# Changing a minibinder against ArdA

The target is the antirestriction protein ArdA from a Rhodocyclaceae bacterium.

Target sequence: MKGDTEIDNSADTIDSRDIIDRIEYLRNEEGGDQFTDEEAAELAALTALAEEAEGYCDDWQYGATLIRESYFEDYAQEMASDIGAINNDYGWPLNCIDWEQAARELKQDYTSFDFDGVTYYGR

Starting binder: VAKATAAERRRARRRALDADSREYHLRVLFDLYHEIKGKVKHLDPNERVLAAYILIRITSGSGDGASDRIIREFAYALRRFLREFRRA

The predicted pose of the binder on its target:
């Protein structure tokens, strides 16, 4: 069920709609006898993340993908394949791409956000 | 008629949001496609291949179709191409 699953900074990607659902869930539970200190910390962290990110992710309410810093280069490769910019089965020279540089250039379109000490990128 | 639980209502709202989100992003993508179509004579060969492949992937979706995330990534790719033309 959406919204009742904890969101932390271990995921390679996070959908903004999942963040919105989790915040709504936690706000509805806030102040109840079963509301824990861990849930309060999660709500504070997710609220801070959402308030910053929604100013830079134009489609926050309709779904934005936050990408963990450690995963960004892999995500760039997956995205390029998904949208048809490359197909690694084409062989040389398309299999010789400098993905570190390609990811750095793609990242210029993104804004960085802090989520409990881990950097995520979104647009 | 049985009343929906809070959990069932949340799932229904999310399914409705997901459908609205998909329609919104498809509309954005179609608008970008029509803008690019008007500029096709000015695309270089690599830009034409990318634009054509994106459009083929969109139209060739299986019964499963492209995921919401992939549709959003298509729109971002087209926005990036159009940004270059707007600057020229």
């Amino acid at each position: 069920m959406k919204g009742d699953t904890e969101i932390d900074n271990s995921a390679d990607t996070i959908d903004s709609r999942d963040i919105i659902d989790r915040i709504e869930y936690l706000r509805n539970e806030e102040g109840g006898d079963q509301f824990t200190d861990e849930e309060a910390a999660e709500l504070a962290a997710l609220t801070a993340l959402a308030e910053e990110a929604e100013g830079y992710c134009d489609d926050w309410q309709y779904g934005a993908t936050l990408i963990r810093e450690s995963y960004f280069e892999d995500y760039a490769q997956e995205m390029a394949s998904d949208i048809g910019a490359i197909n690694n089965d084409y062989g040389w020279p398309l299999n010789c791409i400098d993905w570190e540089q390609a990811a750095r250039e793609l990242k210029q379109d993104y804004t960085s956000f802090d989520f409990d000490g881990v950097t995520y990128y979104g647009r | 008629v049985a009343k929906a639980t809070a959990a069932e209502r949340r799932r229904a709202r999310r399914r409705a949001l997901d459908a609205d989100s998909r329609e919104y992003h498809l509309r954005v993508l179609f608008d970008l496609y029509h803008e690019i179509k008007g500029k096709v004579k000015h695309l270089d060969p690599n830009e034409r291949v990318l634009a054509a492949y994106i459009l083929i992937r969109i139209t060739s979706g299986s019964g499963d179709g492209a995921s919401d995330r992939i549709i959003r990534e298509f729109a971002y790719a087209l926005r990036r191409f159009l940004r270059e033309f707007r600057r020229a």

All structures and effects on binding here are model predictions, untested at the bench.

## Helix 1 and its surroundings

What does Y24L do to the binder? Computed binding goes down sharply, and the starting design remains the parent sequence. In the first helix, Y24 hydrogen-bonds to target D59 and rests against D59 and Y62. Leucine has neither ring nor hydroxyl, which may explain why the model cannot place the mutant reliably.

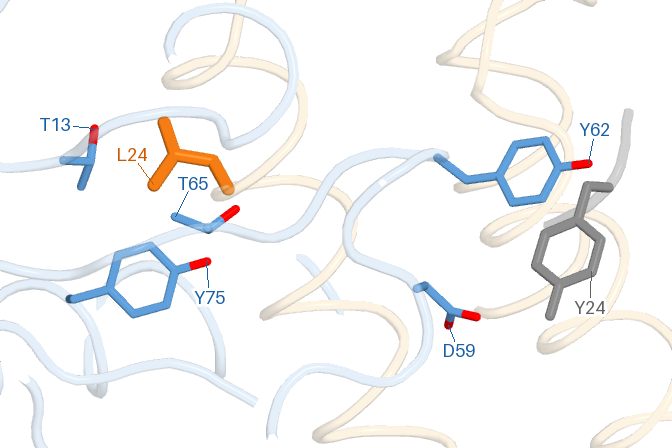
Y24L overlaid on the parent's pose near target D59 and Y62, with the old side chain gray, the new one orange and target residues blue. Here and below, any dashes link polar atoms that lie close in one sampled model; some don't hold up in repeat predictions, and the text doesn't count them.

How does S21A with L50I fare? It outperforms in silico and becomes the parent sequence. Binder A21 gives up serine's hydrogen bond to the backbone of target Y62 but still touches that residue, and binder L17 now reaches it too. Position 50, in helix 2, makes no lasting target contact either way. A small nonpolar group may suit Y62, though neither change is tested alone.

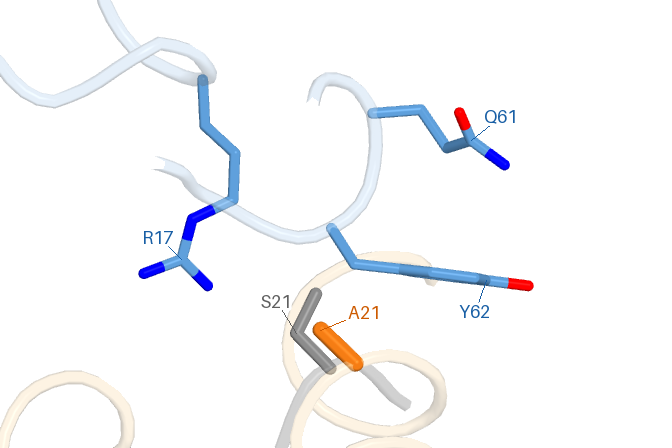
S21A beside target R17, Q61 and Y62.

What follows from D18E in the binder? The mutant is far less likely to bind, by the model, and is dropped. Binder D18 forms a salt bridge with target R17. Glutamate keeps the charge, yet no dependable complex emerges, suggesting that the extra methylene misplaces the carboxylate.

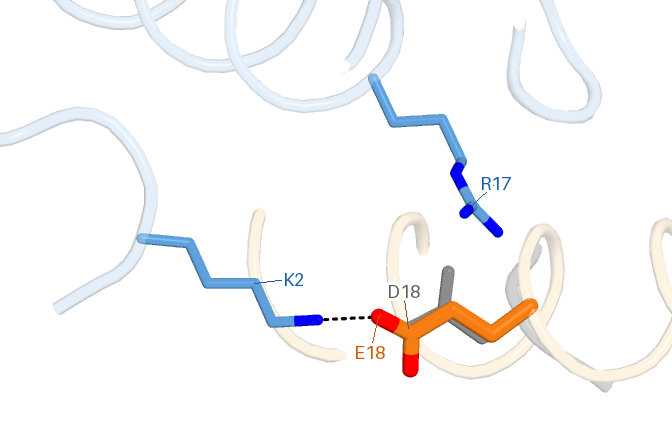
D18E beside target K2 and R17.

How do R14K and A21F compare with the parent sequence? Together they are greatly inferior by the score and are not kept. Binder R14 bridges to target D18 and D21 despite the nearby positive K2 and R17, while A21 sits against target Y62. Lysine could weaken the bridges and phenylalanine could crowd Y62, but the uncertain pose settles neither idea.

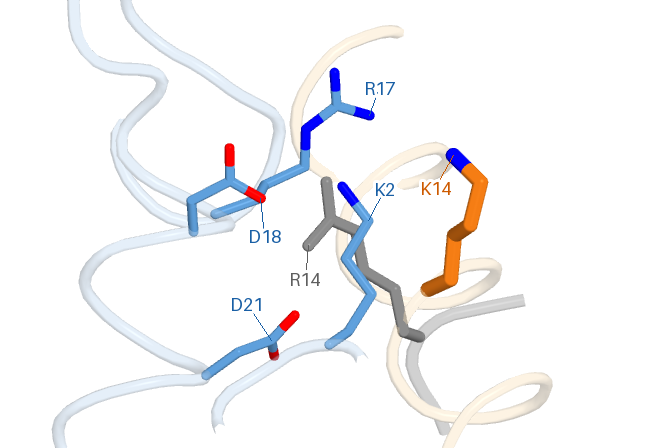
R14K overlaid on the parent's pose near target K2, R17, D18 and D21.

## Contacts across the three helices

What happens with R10M, Y53R, R57Q and R80K? This is expected to be a much weaker binder, so the parent sequence stays. Binder R10 lies against target E24 and Y25, Y53 and R57 hydrogen-bond to the target backbone at G84 and I83, and R80 pairs with target D109. With helices 1, 2 and 3 all altered and no trustworthy pose, no single cause stands out.

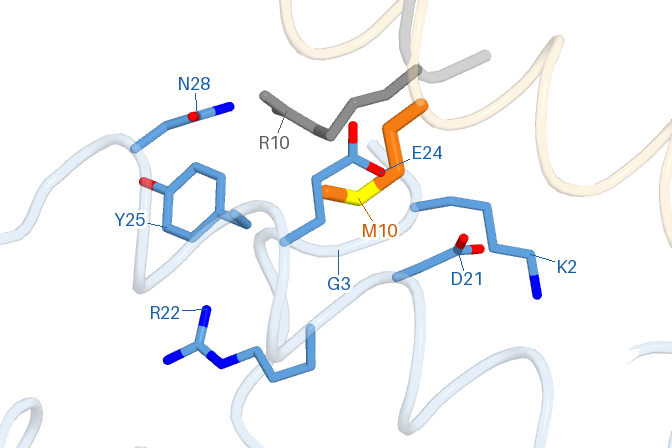
R10M overlaid on the parent's pose near target D21, E24 and Y25.

And R14W, H25I, R57I and Y76W? Computed binding falls steeply, and the mutant is set aside without a reliable pose. Tryptophan cannot reproduce R14's salt bridges. Binder H25, R57 and Y76 hydrogen-bond to the target backbone at Y62, I83 and R123 respectively. Isoleucine side chains cannot do that, and tryptophan at 76 changes the geometry, so several losses may add up.

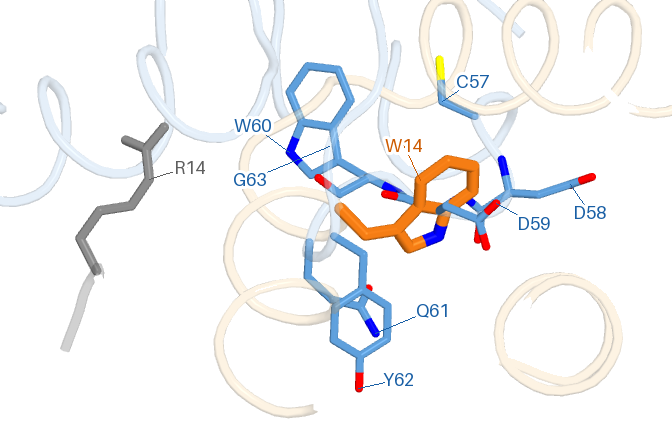
R14W overlaid on the parent's pose, with target residues C57 through G63.

Do L17K and A77F shift the prediction? Computed binding is about level, and the parent sequence is retained. Binder K17 trades leucine's packing against target R17 and Y62 for a salt bridge with target D21. In helix 3, F77 settles against target I83, which alanine only grazes. Gains and losses may cancel, or both changes may matter little.

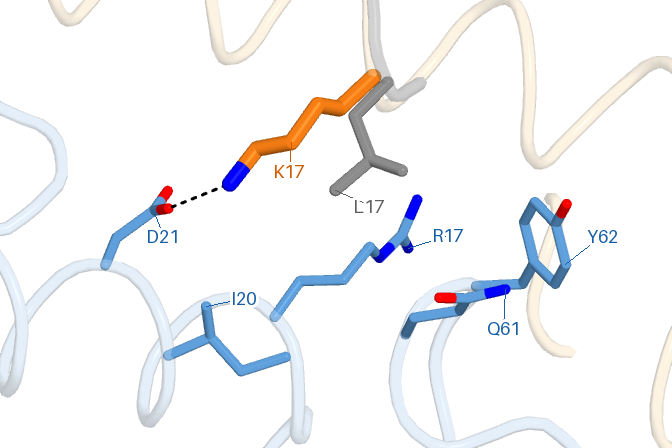
L17K near target R17, D21 and Y62.

What comes of R10K, R14Q, E73D and F74M? The mutant underperforms badly in silico and is discarded, its placement uncertain. Glutamine removes the charge that R14 offers target D18 and D21. Aspartate shortens E73, which reaches target Y75, M79 and R123. The contacts of binder R10 with target Y25 and F74 with target I83 are also at stake, so the blame cannot be assigned.

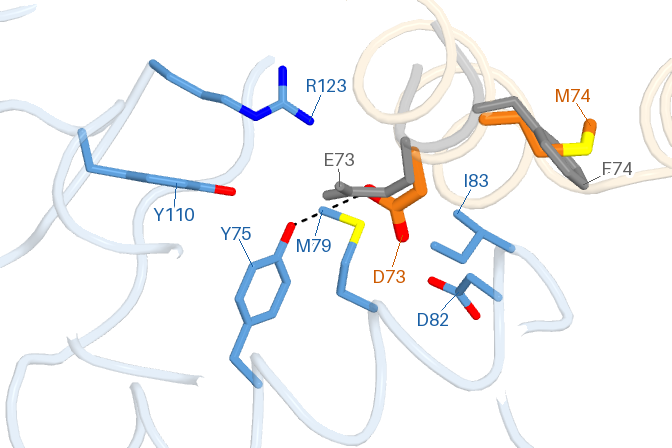
E73D and F74M near target Y75, M79, I83 and R123.

## Helix 3 and neighboring positions

What is the effect of R80F? The mutant is less likely to bind, by the model, and is not adopted. Binder R80's salt bridge with target D109 disappears, and phenylalanine finds no stable partner. Binder Y53 and R57 also lose their hydrogen bonds to the target backbone. This acidic spot appears to favor a positive side chain.

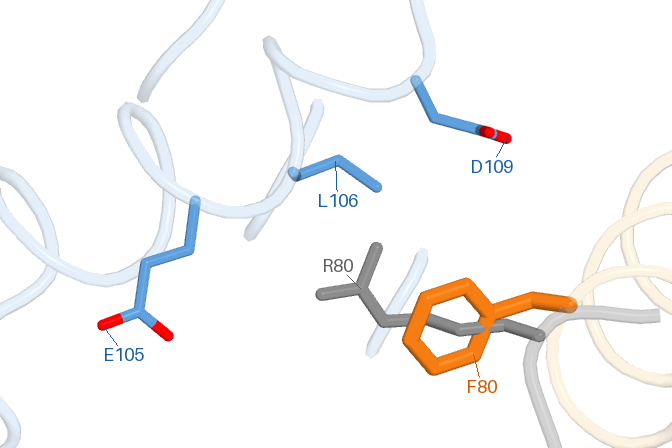
R80F near target E105, L106 and D109.

How does F74Q turn out? Computed binding goes up, making this the parent sequence. Glutamine lies against target I83, as phenylalanine did. Binder R57 moves its hydrogen bond from the backbone of target I83 to that of G84, and binder Y53 lets go of G84. These contacts do not clearly explain the gain, but a ring seems unnecessary here.

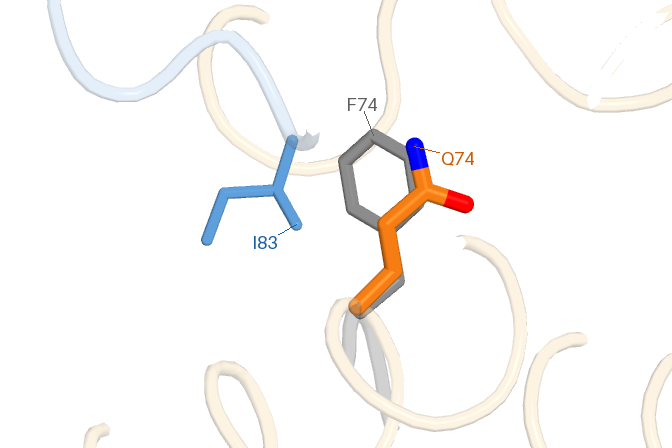
F74Q beside target I83.

What about H25Y with R72H? The pair is far inferior by the score and is left behind. Binder H25 touches target D59 and hydrogen-bonds to the backbone of Y62, while R72 hydrogen-bonds to target T65 and the backbone of G63. Tyrosine may be too large or histidine too short, though the model offers no firm pose to check.

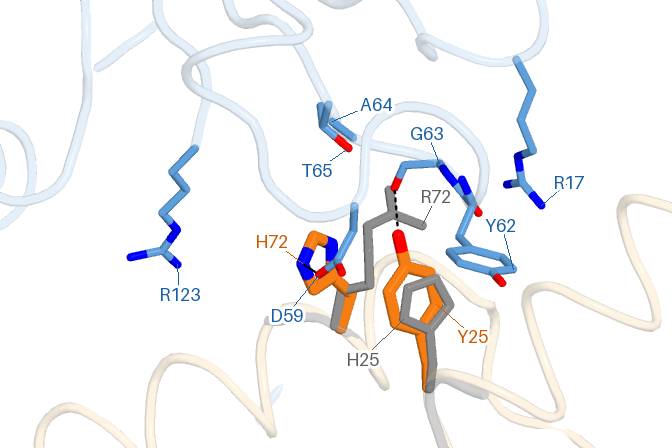
R72H and H25Y near target D59, Y62, G63 and T65.

Where do H25K, S62N, I70Y and R80Q lead? The mutant is expected to be a far weaker binder and is not carried forward. It replaces H25's ring beside target Y62, enlarges I70 against target D82, and removes the charge facing target D109. The binder's loop residue S62 has no regular target partner. The complex is too uncertain to separate these effects.

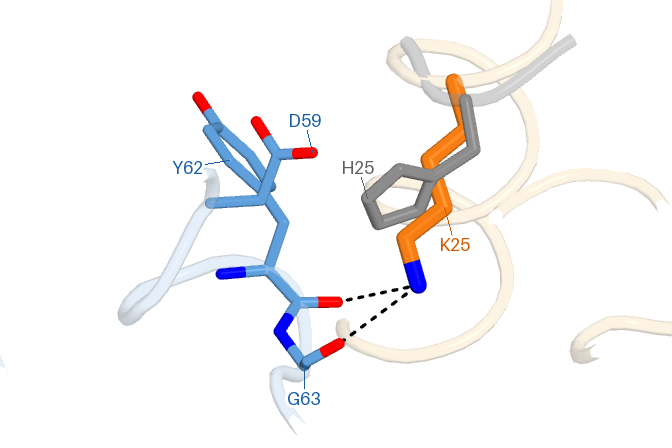
H25K near target D59, Y62 and G63.

How does the model treat R10D, R57I, I70T and Y76F? Computed binding drops heavily, leaving no credible pose, and the parent sequence stands. Aspartate brings negative charge to an acidic stretch around target Y25. Isoleucine cannot make R57's hydrogen bonds to target G84 and Y90, threonine offers target D82 less bulk, and phenylalanine lacks the hydroxyl that probably binds the backbone of target R123. Any of these could contribute.

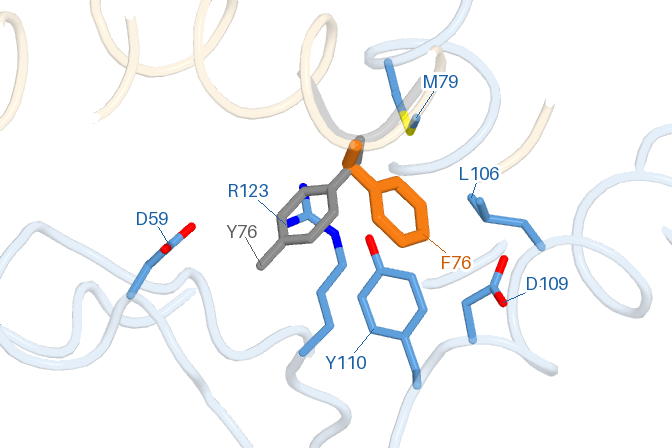
Y76F near target M79, D109, Y110 and R123.

What does I70R do alone? It underperforms in silico and is not kept. Arginine preserves the packing on target D82 and adds a hydrogen bond to its backbone. Salt bridges appear from binder R69, R72 and R79 to target E78, D15 and D59, but binder D68 loses target R17 and R72 loses target T65. The rearrangement may cost more than the new pairs return.

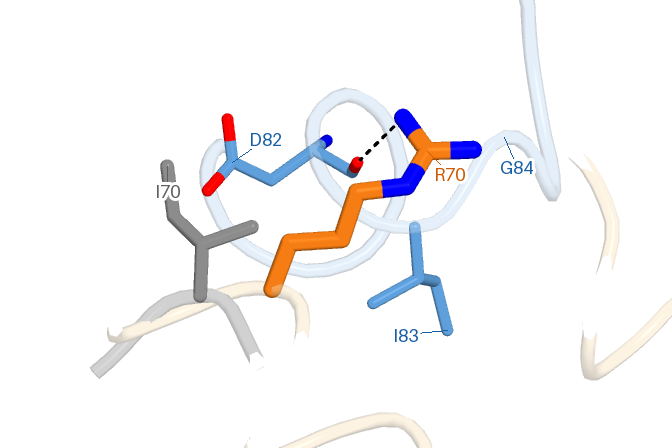
I70R beside target D82, I83 and G84.

## Charged and aromatic positions in helices 1 and 3

What is the result of R14K by itself? The mutant is much less likely to bind, by the model, and is dropped. Even with the charge preserved, the pose becomes unreliable. Arginine's broad guanidinium group probably spans target D18 and D21 as lysine cannot, consistent with the poor showing of the earlier lysine, tryptophan and glutamine mutants here.

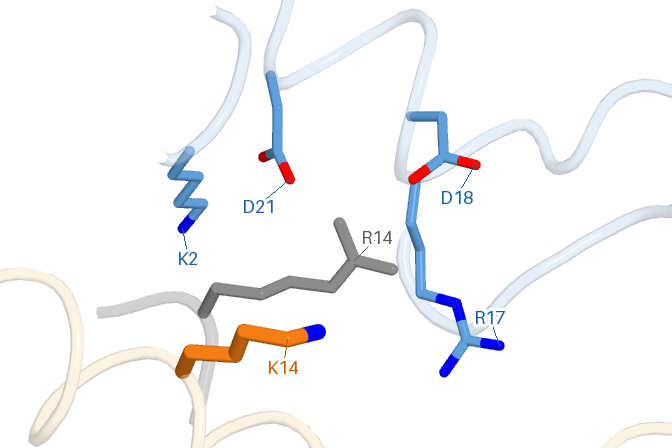
R14K near target K2, R17, D18 and D21.

How do Y24L and R72I perform together? They underperform by a wide margin in silico, and the parent sequence is unchanged. Again the ring against target D59 and Y62 is gone, and isoleucine cannot hydrogen-bond to target G63 or T65. No convincing complex forms, but Y24L alone did as much earlier, so R72I's share is unknown.

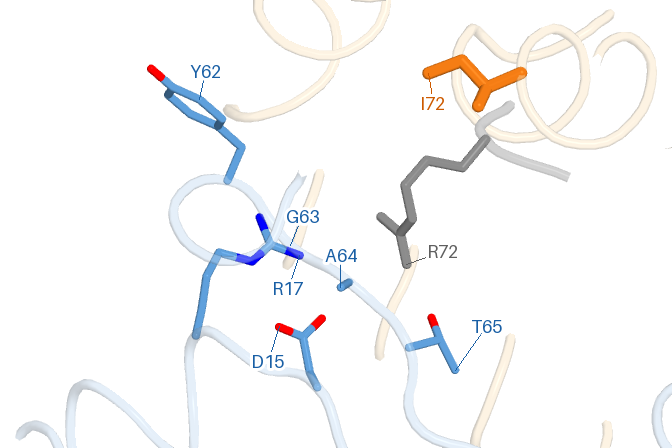
R72I near target R17, G63 and T65.

What do R72K, E73H, Y76H and R79E produce? This is expected to be a much stronger binder, and it becomes the parent sequence. Binder K72 keeps the hydrogen bonds to target G63 and T65 without arginine's close approach to the like-charged target R17. H73 retains target Y75 and M79, gives up the salt bridge to R123, and hydrogen-bonds to D82.

Binder H76 nestles among target M79, D109, Y110 and R123, hydrogen-bonding to D109 and R123, where tyrosine met only R123. Binder E79 pairs with R123, whereas arginine there had no steady partner. This richer network plausibly outweighs the lost bonds from binder Y24 to target D59 and binder D68 to target R17, though no change earns individual credit.

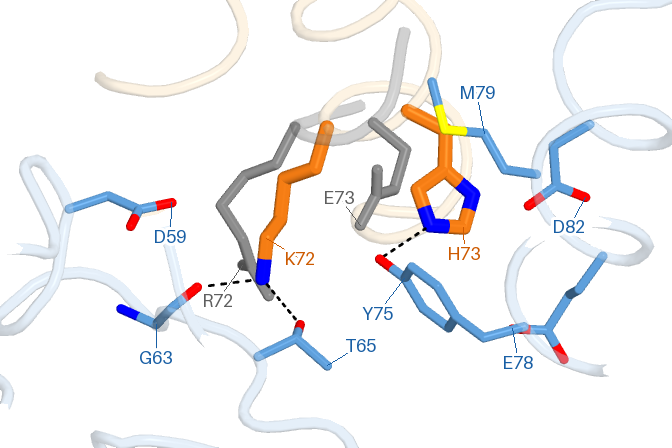
E73H and R72K near target G63, T65, Y75, M79 and D82.

## What the target favors

The best design carries S21A, L50I, R72K, E73H, Y76H, F74Q and R79E, and is far superior to the start by the score, with a confidently modelled interface.

Final binder: VAKATAAERRRARRRALDADAREYHLRVLFDLYHEIKGKVKHLDPNERVIAAYILIRITSGSGDGASDRIIKHQAHALERFLREFRRA

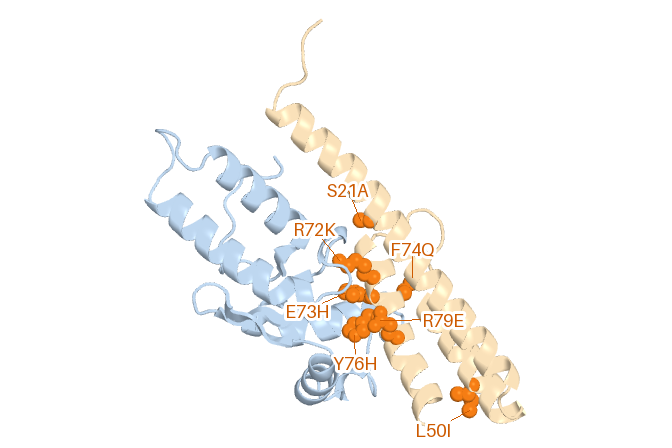
The final complex, with the target pale blue, the binder pale orange and side chains that differ from the start as orange spheres.

In binder helix 1, the predictions favor arginine at 14 facing target D18 and D21, aspartate at 18 facing target R17, and tyrosine at 24 against target D59 and Y62. With less direct evidence, they favor a small residue at 21 and histidine at 25 beside target Y62. In helix 2, binder R57 supplies a hydrogen bond to the backbone of target G84.

In helix 3, they favor isoleucine over arginine at 70, glutamine over phenylalanine at 74, and a positive residue at 80 for target D109. Binder K72, H73, H76 and E79 are supported as a set, combining hydrogen bonds, compact rings around target M79 and an acid for target R123.

The predictions argue against seemingly mild swaps at binder positions 14 and 18, removing the ring at 24, and assuming that extra salt bridges will strengthen binding.